Spiggin C minibinder: what each swap does at the interface

The target is Spiggin C from the three-spined stickleback, *Gasterosteus aculeatus*, and the binder is a 70-residue minibinder.

Target sequence: MTTQRRILAFSLSLASVFGTVELLKTKETQTYTCRTFGSGIVQPFQGESYYVRSDCPFTLTSFNVNQGEYSVTIRRGHNGLLVQVEIVLNNVTTLLQDGHVVVKNKSVSDPCDQKYQHIFKYGIYTRLKSSLLPFSVTWHNVHGRINSLWVTLEYTI

Starting design: DDPARFRKFSVERDGNRYQISIFLERDSDGRPYVPIFIDRIRLDADGKAIGAAQIFQRILTSDEIERLLQ

A model of the two together, with the target as the first chain:
């Protein structure tokens, strides 16, 4: 029996216990999440998971609302790890690269960028959240490298 | 290394499909970590998805996994 099979068995038990408790307390918030990890796997908002094996830019999502651009584009390096993530929220670009977070406006200089998006940490995660849409990007760094990233769309019934 | 890097399981109950996603991943230091998610997918009478919610999220970190394997 491999070490990974022991990890999987424990993970299934843990998910079953926590999932049961959360189901009993289920709220009416609707979320759609796209997830990706260092193996190259992408779990899209809808549909089956697939692997991205290329080091070319790959767009996880892209759309426009009221002339504002929203997108998340990733680029992978060796072993499938994310080496660059470009996040665009209402034409404001945030670049995640080399353990740094750089914010740039594409078309308008806006000294109140924090009114329209916020970056904060909670636990091991960092989240960039839009104030204009229920749209967020969460990622997990290990020694300056992004290992995990997911994009969440939320609305409340 | 386990070639199976992703497991998805589904349980249907009361007009919902509960999907458990377990990812077997390695961090940038080569240490294992395990993202775990549960999504509730609301189904209509024909079994078509009409809504989704993430109801559980946990990453088992490499440190937590190493403790489990002692």
């Amino acid at each position: 029996m491999t070490t990974q099979r022991r990890i999987l068995a424990f993970s299934l038990s843990l998910a079953s216990v926590f999932g049961t408790v959360e189901l009993l307390k289920t709220k009416e918030t609707q979320t759609y999440t796209c997830r990706t990890f260092g193996s190259g796997i992408v779990q899209p908002f809808q549909g089956e998971s697939y692997y991205v094996r290329s080091d070319c830019p790959f767009t996880l999502t892209s759309f426009n609302v009221n002339q504002g651009e929203y997108s998340v584009t990733i680029r992978r390096g060796h072993n499938g790890l994310l080496v660059q993530v470009e996040i665009v929220l209402n034409n404001v670009t945030t670049l995640l690269q080399d353990g740094h977070v750089v914010v740039k406006n594409k078309s308008v200089s806006d000294p109140c960028d924090q009114k329209y998006q916020h970056i904060f940490k909670y636990g091991i995660y960092t989240r960039l959240k839009s104030s204009l849409l229920p749209f967020s990007v969460t990622w997990h760094n290990v020694h300056g490298r992004i290992n995990s990233l997911w994009v969440t769309l939320e609305y409340t019934i | 290394d386990d070639p199976a890097r992703f497991r998805k399981f589904s349980v249907e109950r009361d007009g919902n499909r509960y999907q458990i996603s377990i990812f077997l991943e390695r961090d940038s230091d080569g240490r294992p970590y395990v993202p775990i998610f549960i999504d509730r997918i609301r189904l209509d009478a024909d079994g078509k998805a009409i809504g989704a919610a993430q109801i559980f999220q946990r990453i088992l970190t490499s440190d937590e996994i190493e403790r489990l394997l002692q």

Every structure and every effect on binding described here is computed; none has been measured.

The first candidate carries F37L, in the binder's third strand. Binder F37 packs against three target residues: R35, F37 and W150. With the swap, the modelled interface deteriorates, so the starting design remains the best design so far. L37 still rests on target R35 but no longer reaches target F37 or W150. Nearby, binder Y33 trades its hydrogen bond to target S148 for one to the backbone of G38. The likely reason is that leucine is smaller and lacks the aromatic ring that suits these two aromatic neighbors.

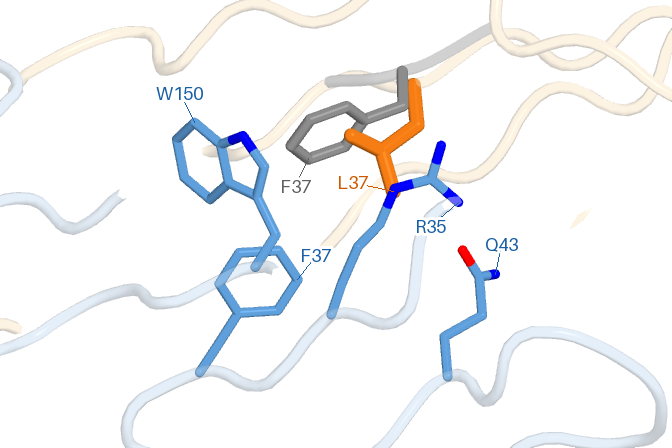
Close-up of F37L, with the old side chain in gray, the new one in orange and target residues R35, F37, Q43 and W150 in blue. Throughout, dashed lines are the polar contacts of just the one model drawn; the text goes by what most predictions agree on, which may be fewer bonds.

The next candidate combines S21D in the second strand with Q54F and I59W in the fourth. S21 hydrogen-bonds to target Q43. Q54 bonds to T31 through its backbone and to R35 through its side chain. I59 packs on I124, Y125 and W150, and its backbone bonds to Y125. Together the swaps are predicted to be strongly damaging, and none is kept. The model finds no reliable placement for this binder, so there are no new contacts to read. Q54F does remove a polar side chain beside the target's charged R35, which may contribute, but the three effects cannot be separated.

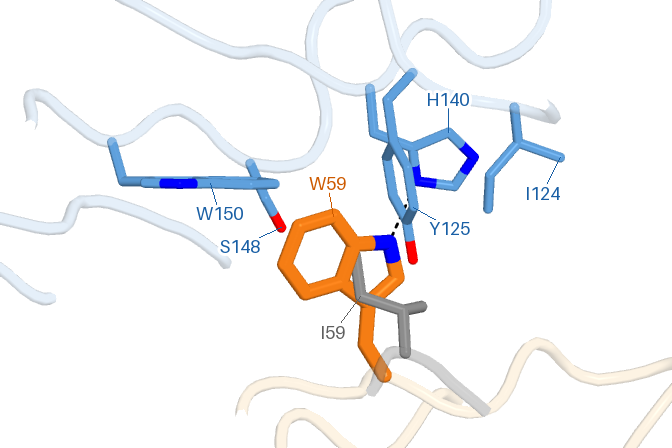
Close-up of I59W with target residues I124, Y125, H140, S148 and W150.

Another triple follows: R7K in the first strand, F23L in the second and L68I in the C-terminal helix. R7 packs on target L8, F23 on F37, I41 and Q43, and L68 on F10. This candidate ranks higher than the starting design and becomes the best design so far, with all three swaps carried forward. K7 still packs on L8, I68 on F10, and L23 on F37 and I41, though L23 gives up Q43. Elsewhere, Q54 gains packing on T33, while S21 loses its bond to Q43. All three swaps keep the general character of the side chain, which probably helps preserve the contacts, but which of them brings the gain is unknown.

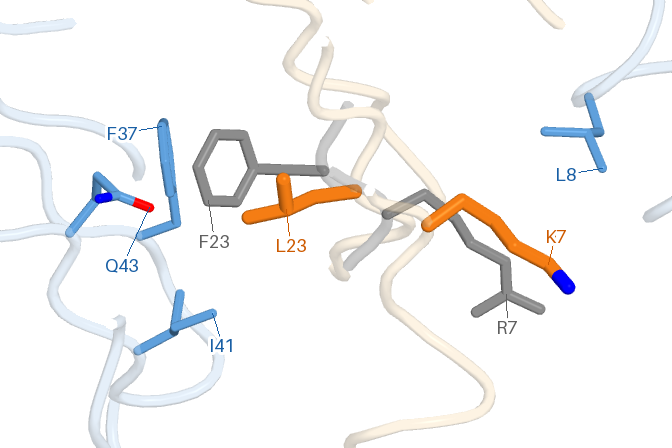
Close-up of F23L and R7K with target residues L8, F37, I41 and Q43.

S28A, Y33W and I55L are tried together next. S28, in the loop after the second strand, hydrogen-bonds to target R145 and to the backbone of V142, and its own backbone bonds to N147. Y33, in the third strand, bonds to the backbone of G38 and N147 and packs on N147. I55, in the fourth strand, packs on L23. Predicted binding is greatly reduced, and the swaps are dropped. The modelled complex is too uncertain to show what replaces the old contacts. S28A removes a hydroxyl from a polar site, a plausible part of the loss, but the blame cannot be divided among the three.

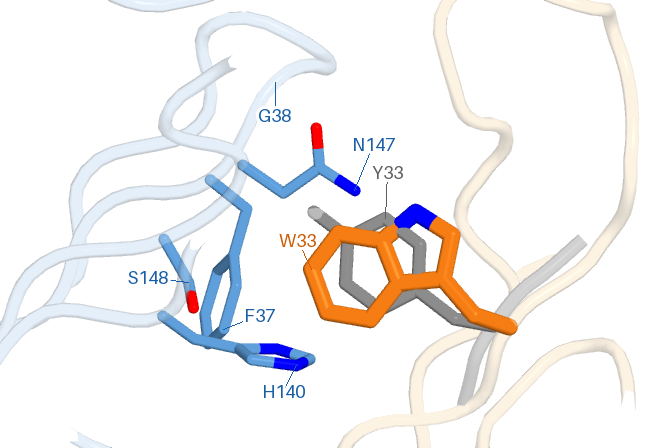
Close-up of Y33W with target residues F37, G38, H140, N147 and S148.

L69I changes a residue near the end of the binder's helix. L69 packs on target T3 and R6, and its backbone hydrogen-bonds to R6. The candidate ranks lower, and L69 stays. I69 keeps no lasting contact with the target, and I22, far off in the second strand, stops packing on L12. Since leucine and isoleucine are equally greasy and the same size, the difference presumably lies in side-chain shape.

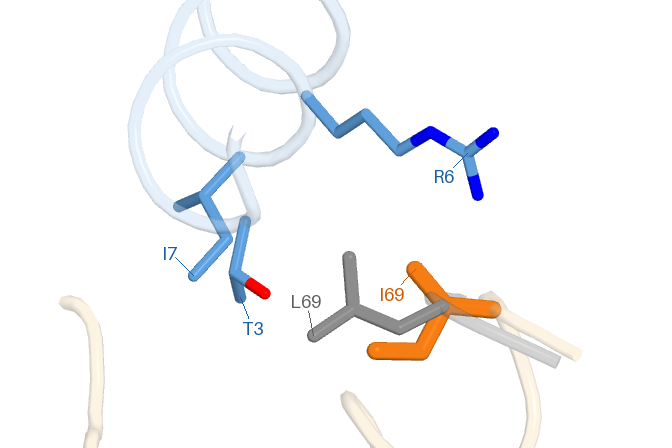
Close-up of L69I with target residues T3, R6 and I7.

K8Y sits in the first strand, where K8 forms a salt bridge with target E48. The swap is predicted to be severely damaging and is not kept. Y8 only grazes S49, and packing on target L8 by K7 and I22 disappears, as does that of I36 on S11. The simplest explanation is charge: tyrosine is neutral and cannot replace lysine's pairing with the acidic E48.

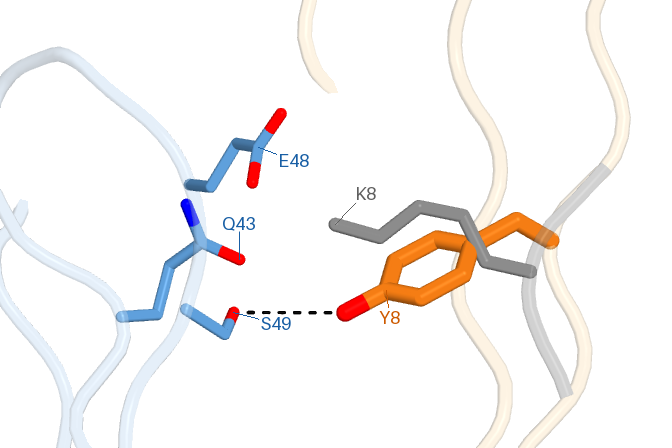
Close-up of K8Y with target residues Q43, E48 and S49.

E25R, D39P and L60M come as a set. E25, in the second strand, packs on target F37 and S39 and hydrogen-bonds to both the side chain and the backbone of S39. D39, in the third strand, forms a salt bridge with R35. L60, at the end of the fourth strand, packs on F10 and L14. The modelled interface deteriorates badly, and the best design so far is unchanged. No dependable binding arrangement emerges. D39P takes away the negative charge that pairs with R35, and E25R reverses another, so lost charge matching is a reasonable suspicion, though the set does not isolate it.

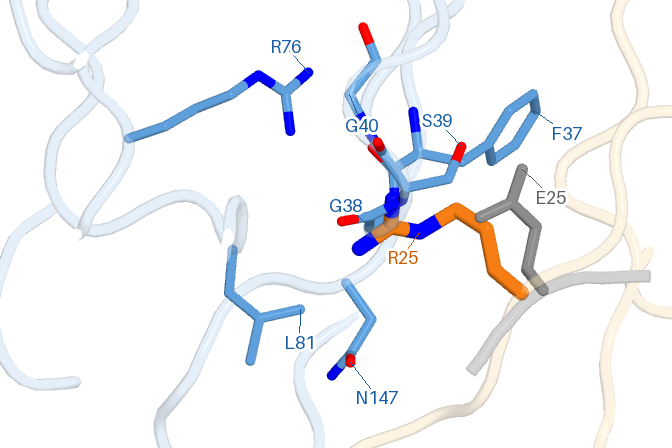
Close-up of E25R, laid onto the earlier design's pose, with target residues F37, G38, S39, G40, R76, L81 and N147.

A53I is a swap in the fourth strand, where A53 packs on target Q30. Predicted binding is improved, and I53 is carried forward in the new best design so far. I53 packs on both Q30 and Y32. Binder R42 now hydrogen-bonds to Y32 and packs on it, and the backbone of I50 bonds to Q46. The larger nonpolar side chain probably helps by covering more of the target surface than alanine can.

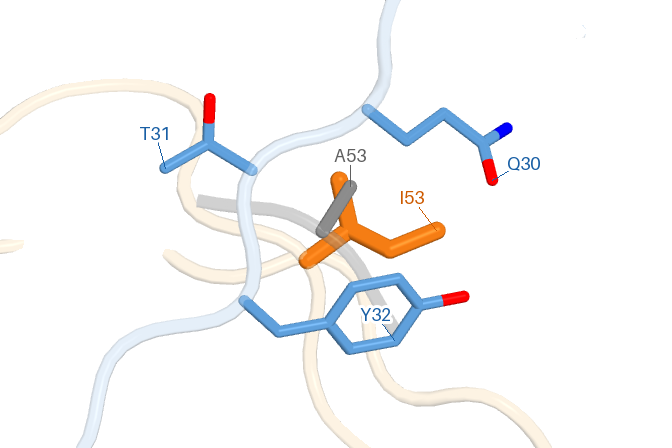
Close-up of A53I with target residues Q30, T31 and Y32.

D29Q, P35G and R42Y are combined in the next candidate. D29, in the loop after the second strand, hydrogen-bonds to target H143. P35, in the third strand, packs on F37. R42, at the far end of that strand, bonds to Y32 and packs on it. The combination is predicted to be highly damaging and is set aside. The model offers no trustworthy contacts for the new residues. P35G removes the side chain that covers target F37, which may matter, but the swaps were not tested singly.

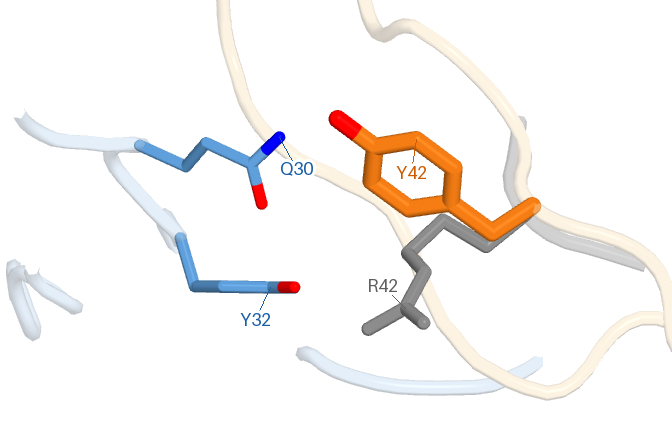
Close-up of R42Y, laid onto the earlier design's pose, with target residues Q30 and Y32.

Q54V returns to the fourth strand. In the best design so far, Q54 pairs with target T31 backbone to backbone, packs on T31 and T33, and hydrogen-bonds through its side chain to T33 and R35. The valine version ranks lower, so Q54 stays. V54 keeps the backbone pairing and the packing on both threonines, but not the side-chain bonds. Losing that polar group is the likely cost, and the packing that I59 gains on I124 and H140 does not make up for it.

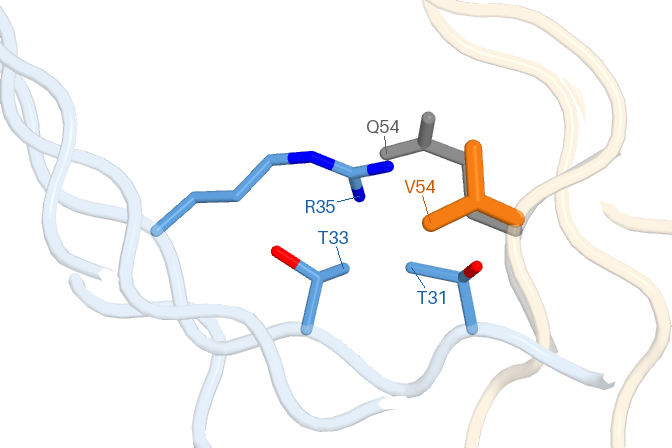
Close-up of Q54V with target residues T31, T33 and R35.

I38L lies in the third strand, where I38 packs on target A15. The modelled interface deteriorates, and I38 is retained. L38 packs on G19 instead, while V34 gains contact with I7 and Q57 with R35 and W150. The contacts alone do not explain the result. Both side chains are nonpolar and equal in size, so shape may be what matters.

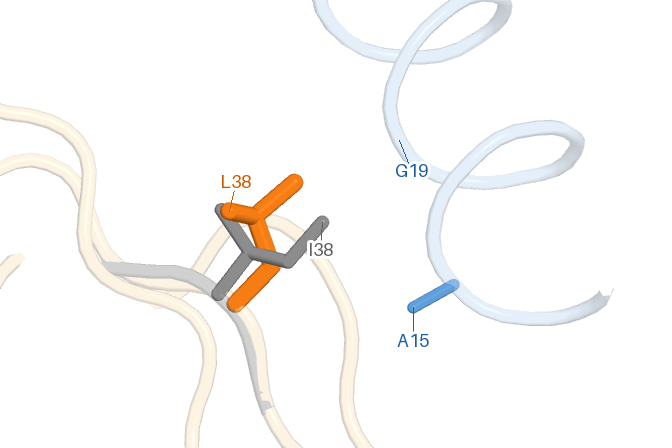
Close-up of I38L with target residues A15 and G19.

I55Q tests the fourth-strand residue that packs on target L23. Predicted binding falls sharply, and the swap is rejected. Q55 hydrogen-bonds to T33 but no longer packs on L23. The salt bridge between K8 and E48 is also lost, as are R42's packing on Y32 and Q54's bond to T33. A polar amide is probably a poor match for the greasy L23, and one new hydrogen bond does not compensate.

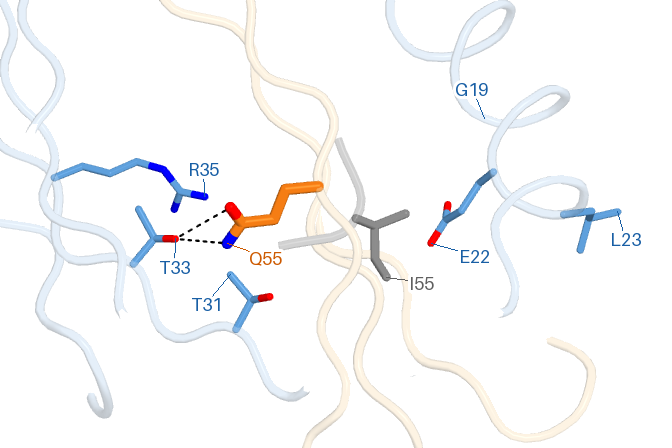
Close-up of I55Q with target residues G19, E22, L23, T31, T33 and R35.

A52R is next to I53 in the fourth strand. A52 makes only glancing contact with target T31, Y32, T33 and F45. With arginine, the candidate ranks higher, and R52 joins the best design so far. R52 packs on T33, Q43 and F45, its side chain hydrogen-bonds to the backbone of P44, and its backbone pairs with T33 and F45. Binder R17 also forms a salt bridge with E48. Some contacts go, including Y33's bond to the backbone of G38, and R52 lies near the like-charged R35. The long, polar side chain probably pays off through its added reach, outweighing that repulsion.

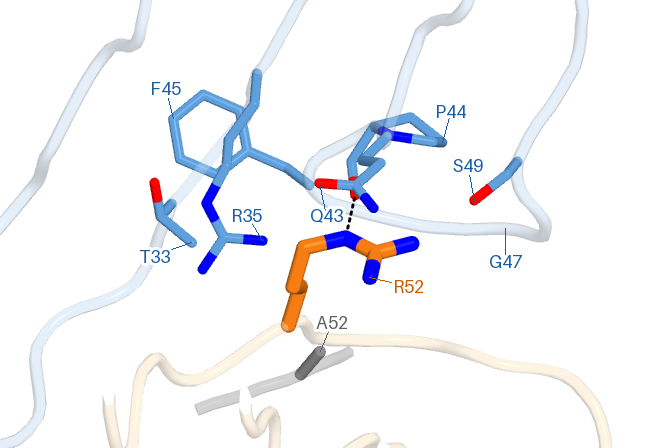
Close-up of A52R with target residues T33, R35, Q43, P44, F45, G47 and S49.

E25K tests the second-strand glutamate by itself. E25 still packs on target F37 and S39 and hydrogen-bonds to the side chain and backbone of S39. The swap is predicted to be very damaging, and E25 remains. No reliable placement is found, so the fate of those contacts is unclear. Reversing the charge at this spot is the probable problem.

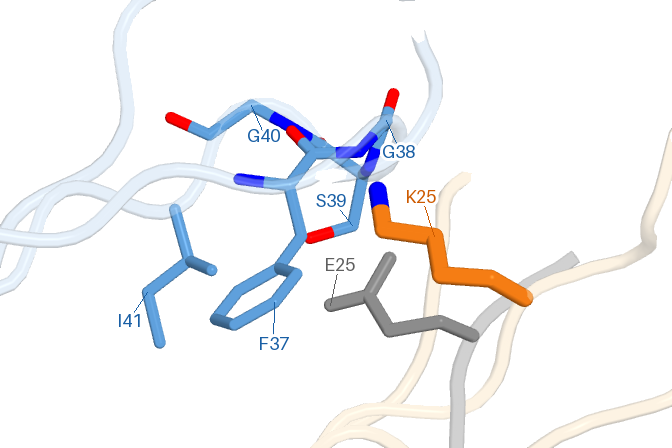
Close-up of E25K, laid onto the earlier design's pose, with target residues F37, G38, S39, G40 and I41.

D2R, P35Y and F37L are introduced together. D2, near the start of the chain, lightly brushes target Y51. P35 packs on target F37, and binder F37 packs on R35, F37 and Q43. Predicted binding is reduced, and all three are discarded. R2 has no stable contact, Y35 packs on F37 and S148, and L37 keeps R35 and F37 but not Q43. K7, Y18 and I22 also lose packing on target helices. The loss of binder F37's aromatic ring may again contribute, though this set cannot prove it.

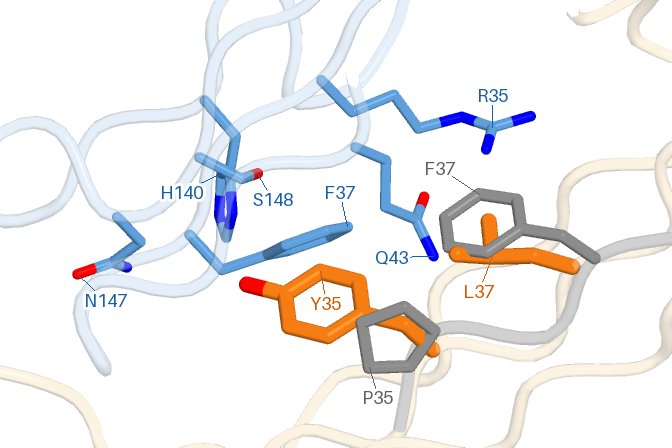
Close-up of F37L and P35Y with target residues R35, F37, Q43, H140, N147 and S148.

I36M changes a third-strand residue that packs on target S11. Predicted binding is much reduced, and I36 stays. The model gives no dependable contacts for M36, so the cause is not visible. Both residues are nonpolar, which points away from polarity and perhaps toward methionine's longer shape.

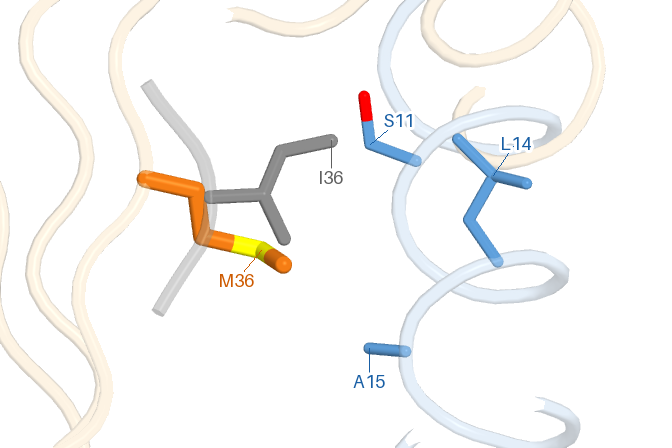
Close-up of I36M, laid onto the earlier design's pose, with target residues S11, L14 and A15.

The best design overall carries R7K, F23L, L68I, A53I and A52R, and is predicted to be far better than the starting design.

Final design: DDPARFKKFSVERDGNRYQISILLERDSDGRPYVPIFIDRIRLDADGKAIGRIQIFQRILTSDEIERILQ

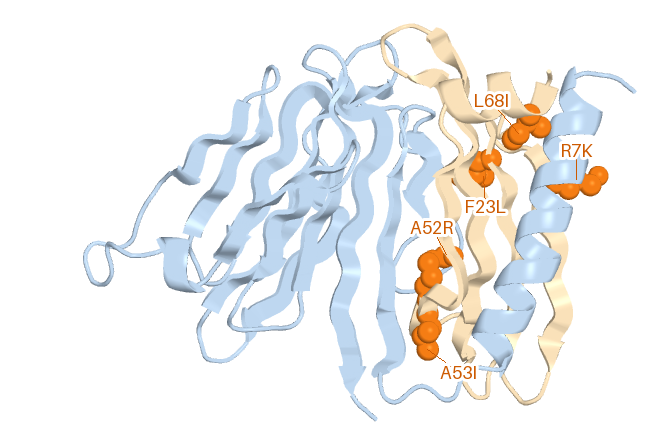
The whole final complex, with the target in pale blue, the binder in pale orange and the side chains that differ from the start as orange spheres.

Taken together, the predictions favor a binder that presents nonpolar side chains to the target's helices. Isoleucine is preferred at 36, 38 and 55 over the single alternatives tried, and leucine at 69. Even close relatives fall short at 36, 38 and 69, so greasiness alone is not enough. Position 68 accepts isoleucine, but only as part of a successful set.

Around the target's strands, the predictions favor matched polarity and charge. E25 should stay acidic beside S39, since lysine alone and arginine in a set both fare badly. A positive charge should face E48: K8 fills that role early on, and R17 does in the final model. Q54 earns its place through polar contacts that valine lacks. An aromatic residue at 37 suits target F37 and its surroundings better than leucine.

The clearest openings are small residues at the edge of the interface. Isoleucine at 53 covers Q30 and Y32, and arginine at 52 reaches T33, Q43, P44 and F45. Leucine at 23 and lysine at 7 are acceptable in company, with their separate effects unknown. The predictions advise against reversing charge at 25, removing it at 8 or placing a polar side chain at 55. They also give reason for caution at 28, 29, 33, 35, 39, 42, 59 and 60, where changes were tried only in losing sets and no single residue can be blamed.